# Interface substitutions in a nanobody designed against a Eubacteriales DUF2508 domain-containing protein

Target, the DUF2508 domain-containing protein: MNYIERMEQEYIELTGRLEKLYKGIKTLEGLTADELGLMYAQYYVMKNYEEVLSRRISLAKELGKRK

Starting nanobody (VHH): QVQLVETGGGLVQPGGSLRLSCTASGFLFSYANMNWVRQAPGKGLEWLSGISGYNGDTYYADSVKGRFTISRDNAKNTLYLQMNSLQPDDTAVYFCAKGRFWSSEIDRDVGEFEYWGQGTQVTVSS

Backbone model:
């Protein structure tokens, strides 16, 4: 698997983890305010990573087309 | 920066057709779940249609099913809405919107969409 394919696989896994975390935030019961706050913080850290990863994949594909 | 830019709106007579386009930049369009939403004068947002980035499946609100067709061209980062048999109550500002997650299911809750275009006006009048 080349590095673009590895980044795409990582992106797919990350989006799956993000969806599960977000749904947990919306549906889990009995969470304290502190627990919920940390889950939201984790969500936004992972979302920023997802955005950067998507831009890296897009750039890598664009540079490959110029060859 | 994420951008969604709708084009193709305008004035059309009842029974007419229009094709809307939405050009995307700043994210992986091919992995995005994409949606069309409209807002008629003085009314709330109405979800119309969605297309999954996961498997390409399409979904329609009952109000437009059979008349509207959603499609995408991942090579051009462009989302389309073909609108046929337009009637005066289709008059609205039409938005494209990016869903929050990549999955085979389309979330129809407009409150969960994370990026929106500026909208394009469609007016159906004789």
């Amino acid at each position: 698997m080349n590095y673009i394919e590895r980044m795409e696989q990582e992106y797919i896994e990350l989006t799956g983890r993000l969806e599960k975390l977000y749904k947990g935030i919306k549906t889990l019961e009995g969470l304290t305010a502190d627990e919920l706050g940390l889950m939201y913080a984790q969500y936004y850290v992972m979302k920023n990573y997802e955005e950067v990863l998507s831009r890296r994949i897009s750039l890598a594909k664009e540079l490959g087309k110029r060859k | 920066q994420v951008q969604l830019v709708e084009t193709g709106g305008g004035l059309v007579q009842p029974g007419g057709s229009l094709r809307l386009s939405c050009t995307a930049s700043g994210f992986l369009f091919s992995y995005a779940n994409m949606n069309w939403v409209r807002q008629a004068p003085g009314k709330g947002l109405e979800w119309l249609s969605g297309i999954s980035g996961y498997n390409g499946d399409t979904y329609y609100a009952d109000s437009v099913k059979g008349r509207f067709t959603i499609s995408r061209d991942n090579a051009k980062n462009t989302l389309y809405l073909q609108m046929n048999s337009l009637q005066p109550d289709d008059t609205a500002v039409y938005f494209c919107a990016k869903g929050r997650f990549w999955s085979s299911e389309i979330d129809r809750d407009v409150g969960e969409f994370e990026y929106w275009g500026q909208g394009t006006q469609v007016t159906v009048s004789s």

The site lay on the target's helices and combined exposed tyrosines and aliphatic side chains with charged residues. In the starting model, the binder's CDR1 loop lay against target Tyr11, Ile12, Ser54 and Ile57, while CDR3 covered Leu18, Glu19, Tyr22, Tyr43 and Lys47. Residues are numbered sequentially along each chain, without an antibody numbering scheme.

All structures and effects on binding were computed by a prediction model, and none was measured in the laboratory. Each trial was made on, and compared with, the best design so far, called the baseline. Substitutions always refer to the binder.

## Trial 1: Leu28Tyr + Trp102Val + Glu114Ala

Leu28 in CDR1 contacted target Tyr11, Ser54 and Ile57. In CDR3, Trp102 rested on target Ile12, and Glu114 formed a salt bridge with target Lys47. The combination was predicted to be neutral and was not kept.

In a shifted pose, Tyr28 added contact with target Glu8 and backbone hydrogen bonds to Ser54, while Val102 met target Thr15 and Glu50. The salt bridge disappeared, as did the hydrogen bond from binder Glu112 to target Tyr22. Gains and losses may have cancelled.

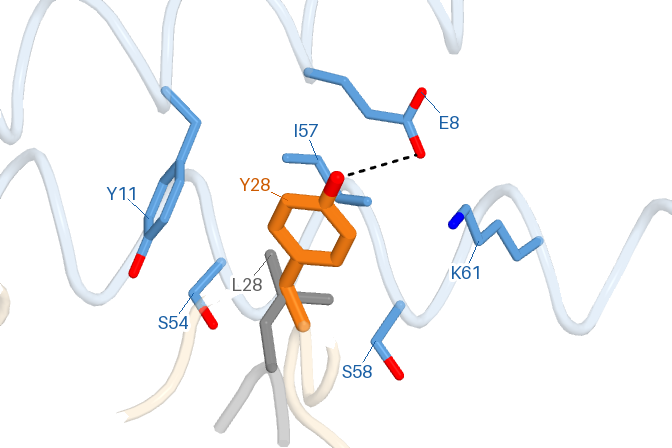
Leu28Tyr, with the old side chain in gray, the new one in orange, and target residues including Glu8, Tyr11, Ser54 and Ile57 in blue. Here and below, any dashes link polar atoms that lie close in one sampled model; the text goes by what most predictions agree on, which may be fewer bonds.

## Trial 2: Trp102Arg

Arginine replaced the tryptophan that lay against target Ile12. The variant scored about level with the baseline, which was retained. Arg102 only grazed target Ile12 and Glu19, suggesting that the large indole ring contributed little in this setting.

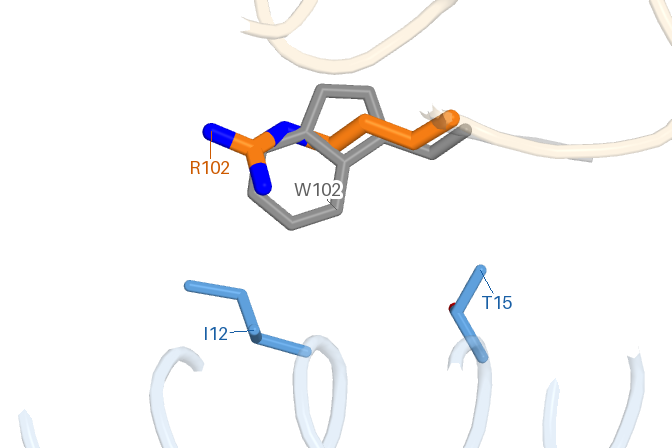
Trp102Arg beside target Ile12 and Thr15.

## Trial 3: Phe101Met + Ser103Lys

In CDR3, Phe101 sat among target Leu18, Glu19, Tyr22 and Tyr43, while Ser103 scarcely reached Glu19. Predicted affinity decreased, and the pair was dropped. The binder could not be placed reliably, so its new contacts were unknown. Either removing the ring or introducing a long, charged lysine could have been responsible.

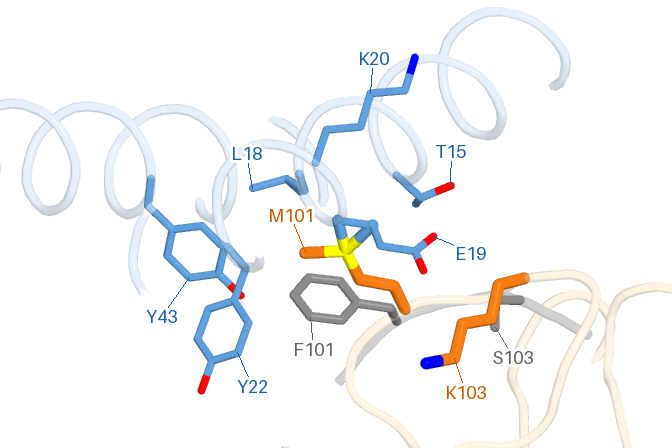
Phe101Met + Ser103Lys with target Leu18, Glu19, Tyr22 and Tyr43.

## Trial 4: Arg100Tyr + Trp102Asn

Arg100 in CDR3 lay against target Tyr22 and made a backbone hydrogen bond to Lys47, while Trp102 touched target Ile12. This variant scored far below the baseline and yielded no dependable pose. Since position 102 had tolerated arginine, the change at 100 was the likelier cause, although neither substitution was tested alone.

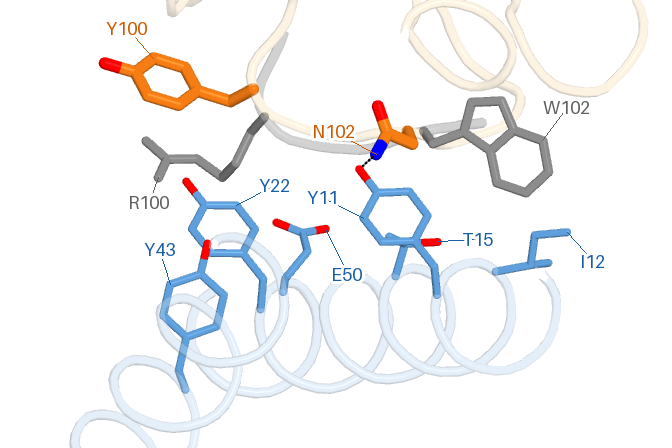
Arg100Tyr + Trp102Asn with target Ile12, Thr15, Tyr22 and Tyr43.

## Trial 5: Phe101Leu

Leucine took the place of the ring contacting target Leu18, Glu19, Tyr22 and Tyr43. The substitution was predicted to be deleterious and was discarded. The binding orientation became uncertain. Hydrophobicity alone was apparently insufficient to hold the original pose, perhaps because a flat ring fits against the tyrosines better than a branched chain.

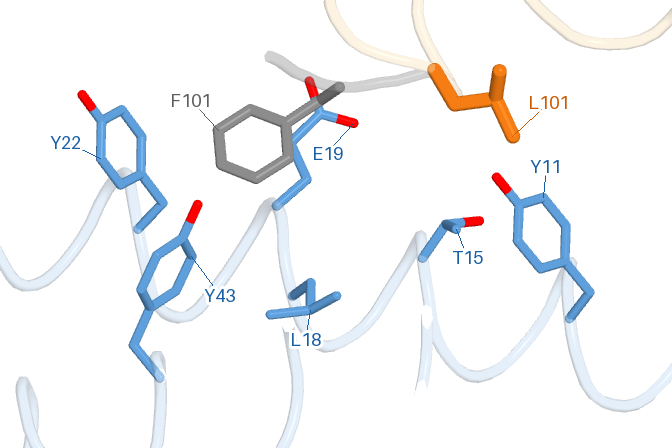
Phe101Leu among target Leu18, Glu19, Tyr22 and Tyr43.

## Trial 6: Phe101Arg

The same phenylalanine, next to target Tyr22 and Tyr43, was changed to arginine. Predicted affinity was essentially unchanged, and the starting design remained the baseline.

Arg101 retained contact only with target Glu19, and the binder moved. Its Tyr31, Tyr54 and Trp102 gained contacts with target Ile57, Ile12 and Glu8, respectively, while its Leu28 left Tyr11 and Ile57. The rearrangement may have compensated for the missing ring.

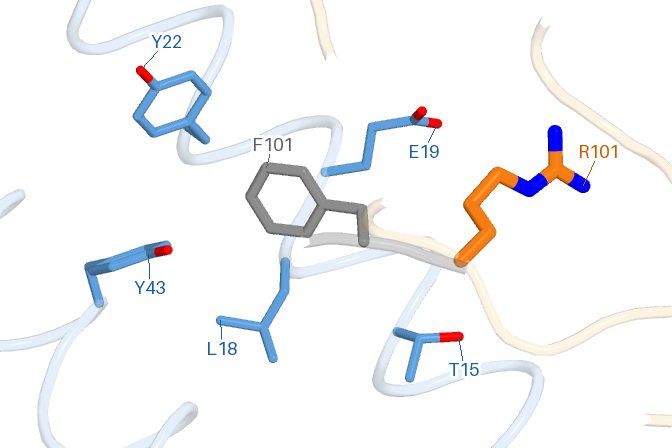
Phe101Arg with target Leu18, Glu19, Tyr22 and Tyr43.

## Trial 7: Arg100Leu + Glu112Trp

Both original CDR3 residues leaned on target Tyr22, and Glu112 also hydrogen-bonded to it. The modelled interface deteriorated sharply, and the pair was rejected. No reliable arrangement emerged. Replacing both charged side chains with hydrophobic ones probably disrupted the polar surroundings of Tyr22, but their effects could not be separated.

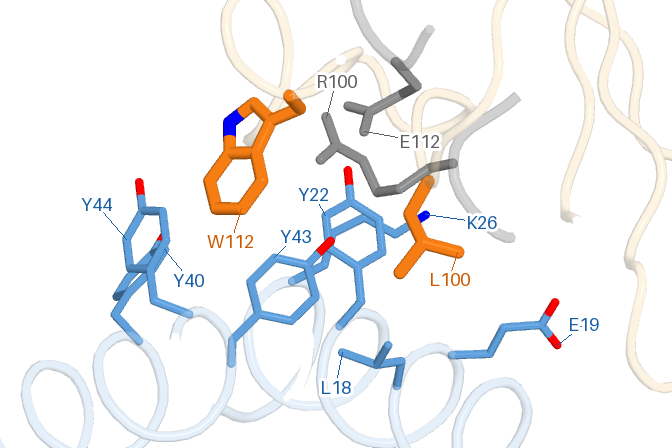
Arg100Leu + Glu112Trp near target Tyr22, Lys26 and Tyr43.

## Trial 8: Gly26Leu + Asp57Asn + Phe101His

Gly26 in CDR1 lightly touched target Arg55, Asp57 in CDR2 had no persistent target contact, and Phe101 occupied the patch formed by target Leu18, Glu19, Tyr22 and Tyr43. The variant outperformed the baseline in silico, and all three substitutions were carried forward.

His101 preserved the ring's contacts and added a hydrogen bond to target Tyr43, while binder Ser103 gained one to Glu19. Leu26 only brushed target Arg55 and Ser58, and Asn57 still had no stable partner. An imidazole offers both a flat face and polar nitrogens, which plausibly suits a tyrosine-lined patch, although its contribution was not isolated.

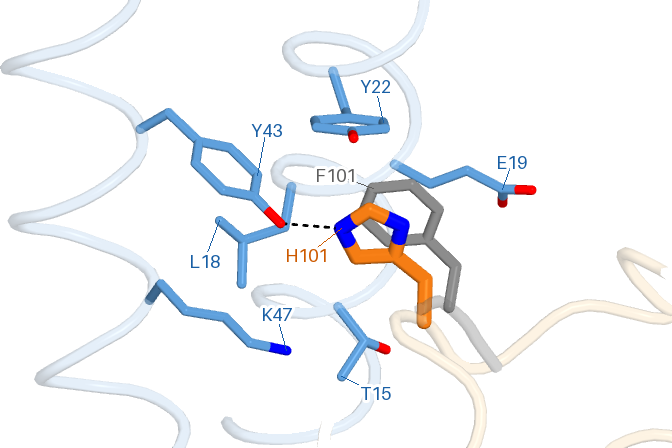
Phe101His among target Leu18, Glu19, Tyr22 and Tyr43.

## Trial 9: Glu112Ala

Glu112, which contacted and hydrogen-bonded to target Tyr22, was shortened to alanine. The result scored below the new baseline and was set aside. Ala112 hardly reached the tyrosine, consistent with a need for the length and hydrogen-bond-accepting carboxylate of glutamate.

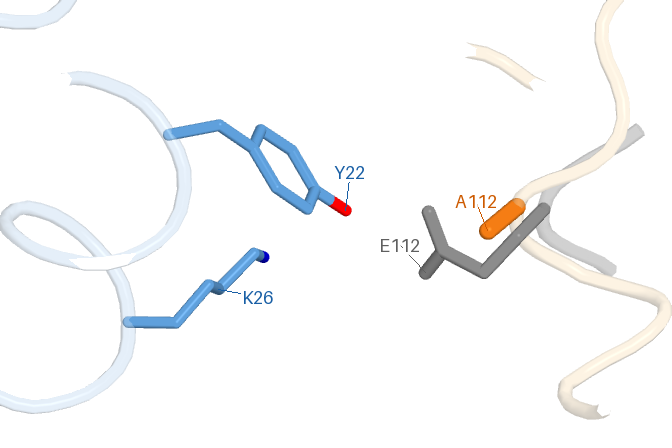
Glu112Ala beside target Tyr22 and Lys26.

## Trial 10: Ser103Asn + Tyr115Phe

The CDR3 residues Ser103 and Tyr115 hydrogen-bonded to target Glu19 and Glu51, respectively. Changing both was predicted to be deleterious, so the baseline stood. Each bond gave way to a marginal contact. Hydroxyl groups are good donors to carboxylates, and losing either or both may explain the decline.

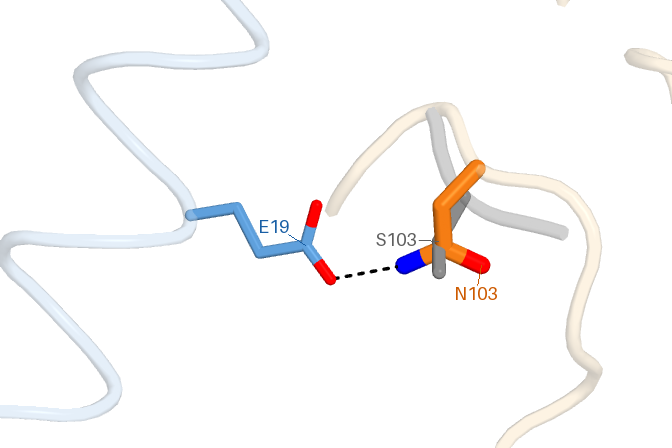
Ser103Asn beside target Glu19.

## Trial 11: Glu112Tyr

Tyrosine replaced the glutamate bonded to target Tyr22. The variant underperformed in silico and was not retained. Its position on the target was poorly defined. Together with the alanine result, this suggested that the carboxylate mattered and that a bulky phenol could not stand in for it.

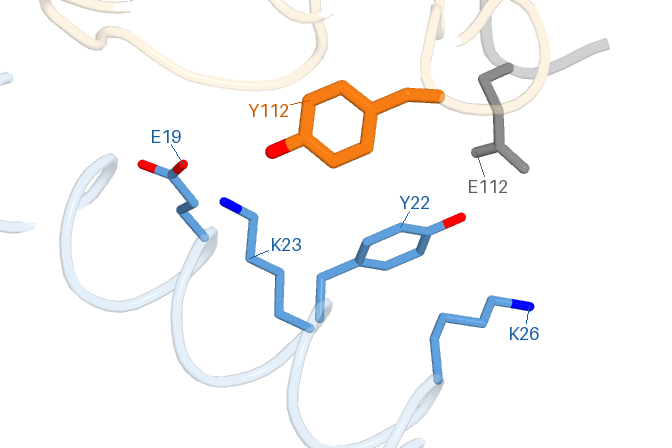
Glu112Tyr near target Glu19, Tyr22, Lys23 and Lys26.

## Trial 12: Ser103Pro

Ser103, hydrogen-bonded to target Glu19, was exchanged for proline. Predicted affinity increased, and this design became the baseline.

Pro103 nestled against target Thr15, Gly16 and Glu19. Its neighbours adjusted: Trp102 gained contact with target Glu19, His101 traded target Leu18 and Glu19 for Thr15, and Arg100 lost its backbone bond to target Lys47. The compact ring may have fitted the space that glycine leaves on a helix surface, and it may also have stiffened the loop.

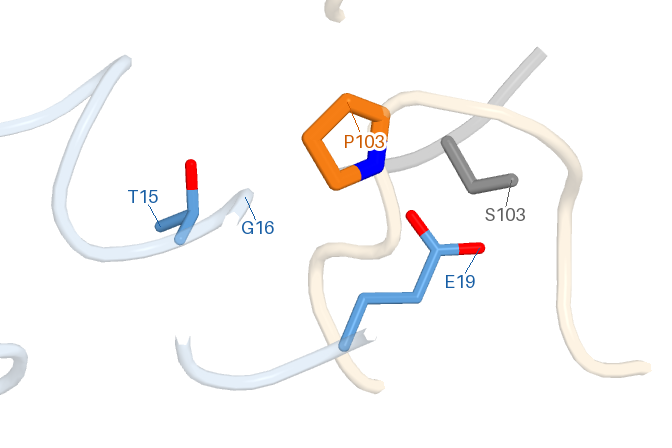
Ser103Pro with target Thr15, Gly16 and Glu19.

## Trial 13: Trp102Arg + Pro103Ser

Trp102 now lay against target Glu19, Tyr22 and Lys23, and Pro103 against target Thr15, Gly16 and Glu19. Introducing arginine while restoring serine was predicted to be beneficial, and both were adopted.

The pose shifted, placing Arg102 on target Thr15. Hydrogen bonds returned from Ser103 to target Glu19 and from Arg100 to target Lys47, and His101 regained target Leu18 and Glu19. This design differed from that of trial 8 only by Trp102Arg, so a substitution that had been neutral in trial 2 was favorable in this background. Positive charge near Glu19 might have helped, although no salt bridge was seen.

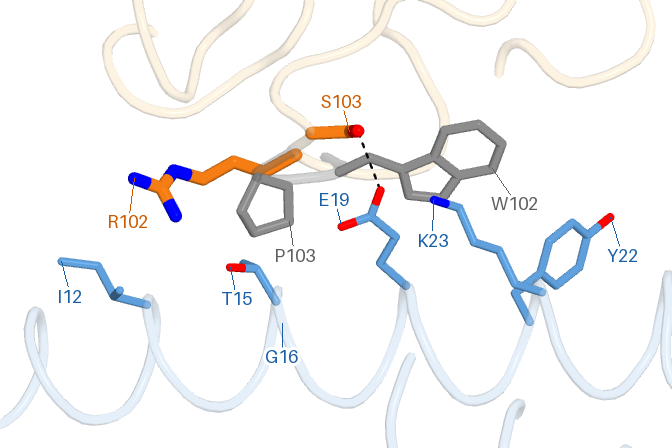
Trp102Arg + Pro103Ser with target Thr15, Gly16, Glu19, Tyr22 and Lys23.

## Trial 14: Ser103Tyr

The restored serine, again bonded to target Glu19, was enlarged to tyrosine. Predicted affinity decreased steeply, and serine was kept. Tyr103 touched Glu19 without the hydrogen bond, and binder Glu114 came close to the similarly charged target Glu50. Because proline had also lacked the bond, excess bulk seemed a better explanation than its loss alone.

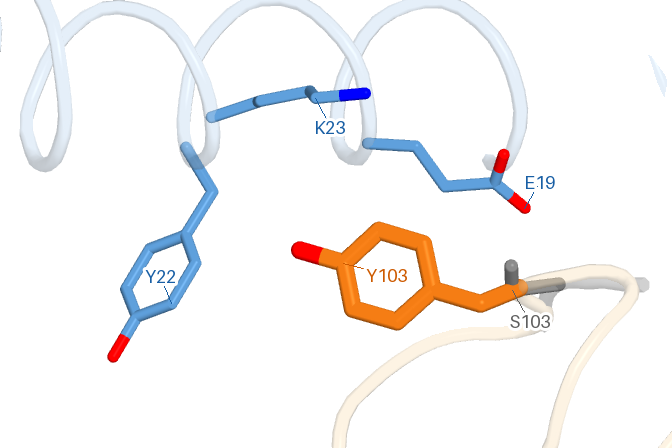
Ser103Tyr near target Glu19, Tyr22 and Lys23.

## Trial 15: His101Phe + Arg102Trp + Phe113Leu

His101 hydrogen-bonded to target Tyr43, Arg102 contacted target Thr15, and Phe113 in CDR3 had no lasting contact with the target. The combination scored far below the baseline and was abandoned.

Phe101 covered the same patch without bonding to Tyr43. Trp102 met target Ile12 and Thr15, with a backbone hydrogen bond to the latter. The decline could have reflected the lost histidine bond, the lost charge, or altered support for the loop at position 113.

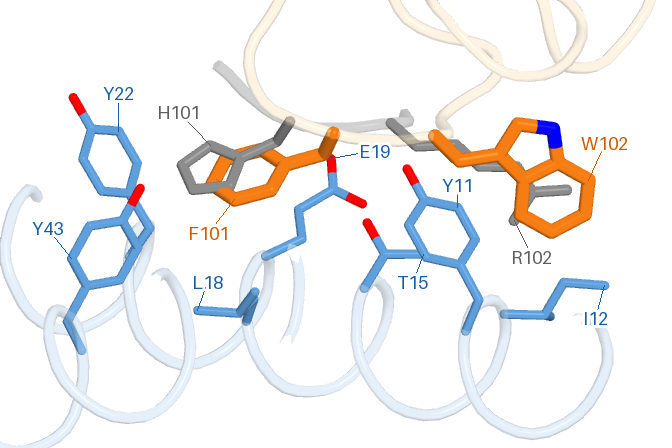
His101Phe + Arg102Trp with target Ile12, Thr15, Tyr22 and Tyr43.

## Trial 16: Tyr54Pro + His101Phe

Binder Tyr54 in CDR2 made no stable target contact, whereas His101 lay against and bonded to target Tyr43. The modelled interface deteriorated markedly, leaving the baseline in place.

Phe101 again kept the packing but not the bond. Binder Arg100 bonded to target Tyr43 instead of Lys47, and Ser103 lost its bond to target Glu19. The result agreed with a preference for histidine, but proline could also have distorted CDR2.

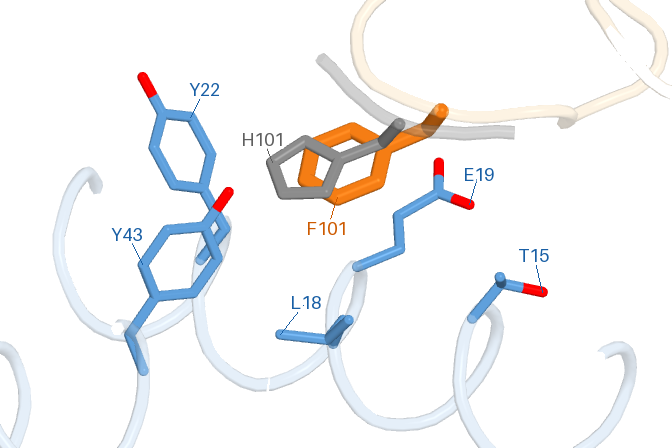
His101Phe among target Leu18, Glu19, Tyr22 and Tyr43.

## Trial 17: Leu28Ile + Arg102His

Leu28 contacted target Tyr11, Ser54 and Ile57, with a backbone hydrogen bond to Ser54, and Arg102 rested on target Thr15. The pair was predicted to be strongly deleterious and was not adopted. Without a trustworthy pose, contacts could not explain the result. Branching nearer the backbone at 28 and a shorter, mostly uncharged side chain at 102 were both possible causes.

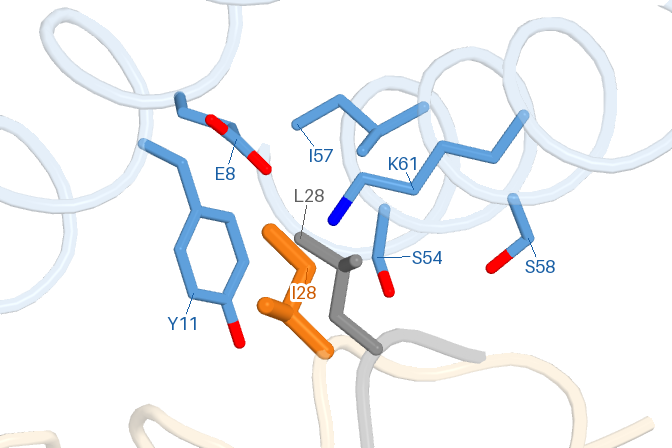
Leu28Ile near target Tyr11, Ser54 and Ile57.

## Final design and target preferences

The best design came from trial 13. It carried Gly26Leu + Asp57Asn + Phe101His + Trp102Arg, scored far above the starting nanobody, and had a confidently predicted interface.

Final sequence: QVQLVETGGGLVQPGGSLRLSCTASLFLFSYANMNWVRQAPGKGLEWLSGISGYNGNTYYADSVKGRFTISRDNAKNTLYLQMNSLQPDDTAVYFCAKGRHRSSEIDRDVGEFEYWGQGTQVTVSS

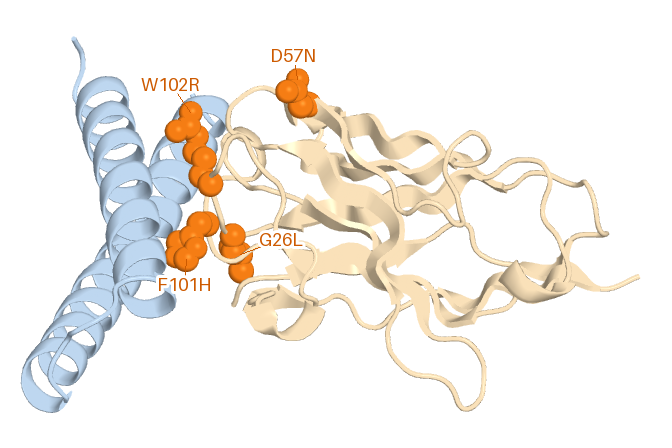
The final complex, with the target in pale blue, the binder in pale orange, and side chains that differ from the start as orange spheres.

The predictions favored a CDR3 that combined packing with hydrogen bonds around target Tyr22 and Tyr43. On the binder, this meant glutamate at 112 and probably a polar ring, histidine, at 101 and arginine at 100, although the evidence for those two came from combined substitutions. Arginine was preferred at 102 in the later background, and position 103 suited a compact residue near target Glu19, either serine or, alongside Trp102, proline.

Around this core, the nonpolar surfaces of binder Leu28 and Tyr31 covered the region around target Tyr11, Glu114 paired with target Lys47, and Tyr115 hydrogen-bonded to target Glu51. None of these was varied alone. The predictions argued against leucine at 101, bulk at 103, and removal of the carboxylate at 112.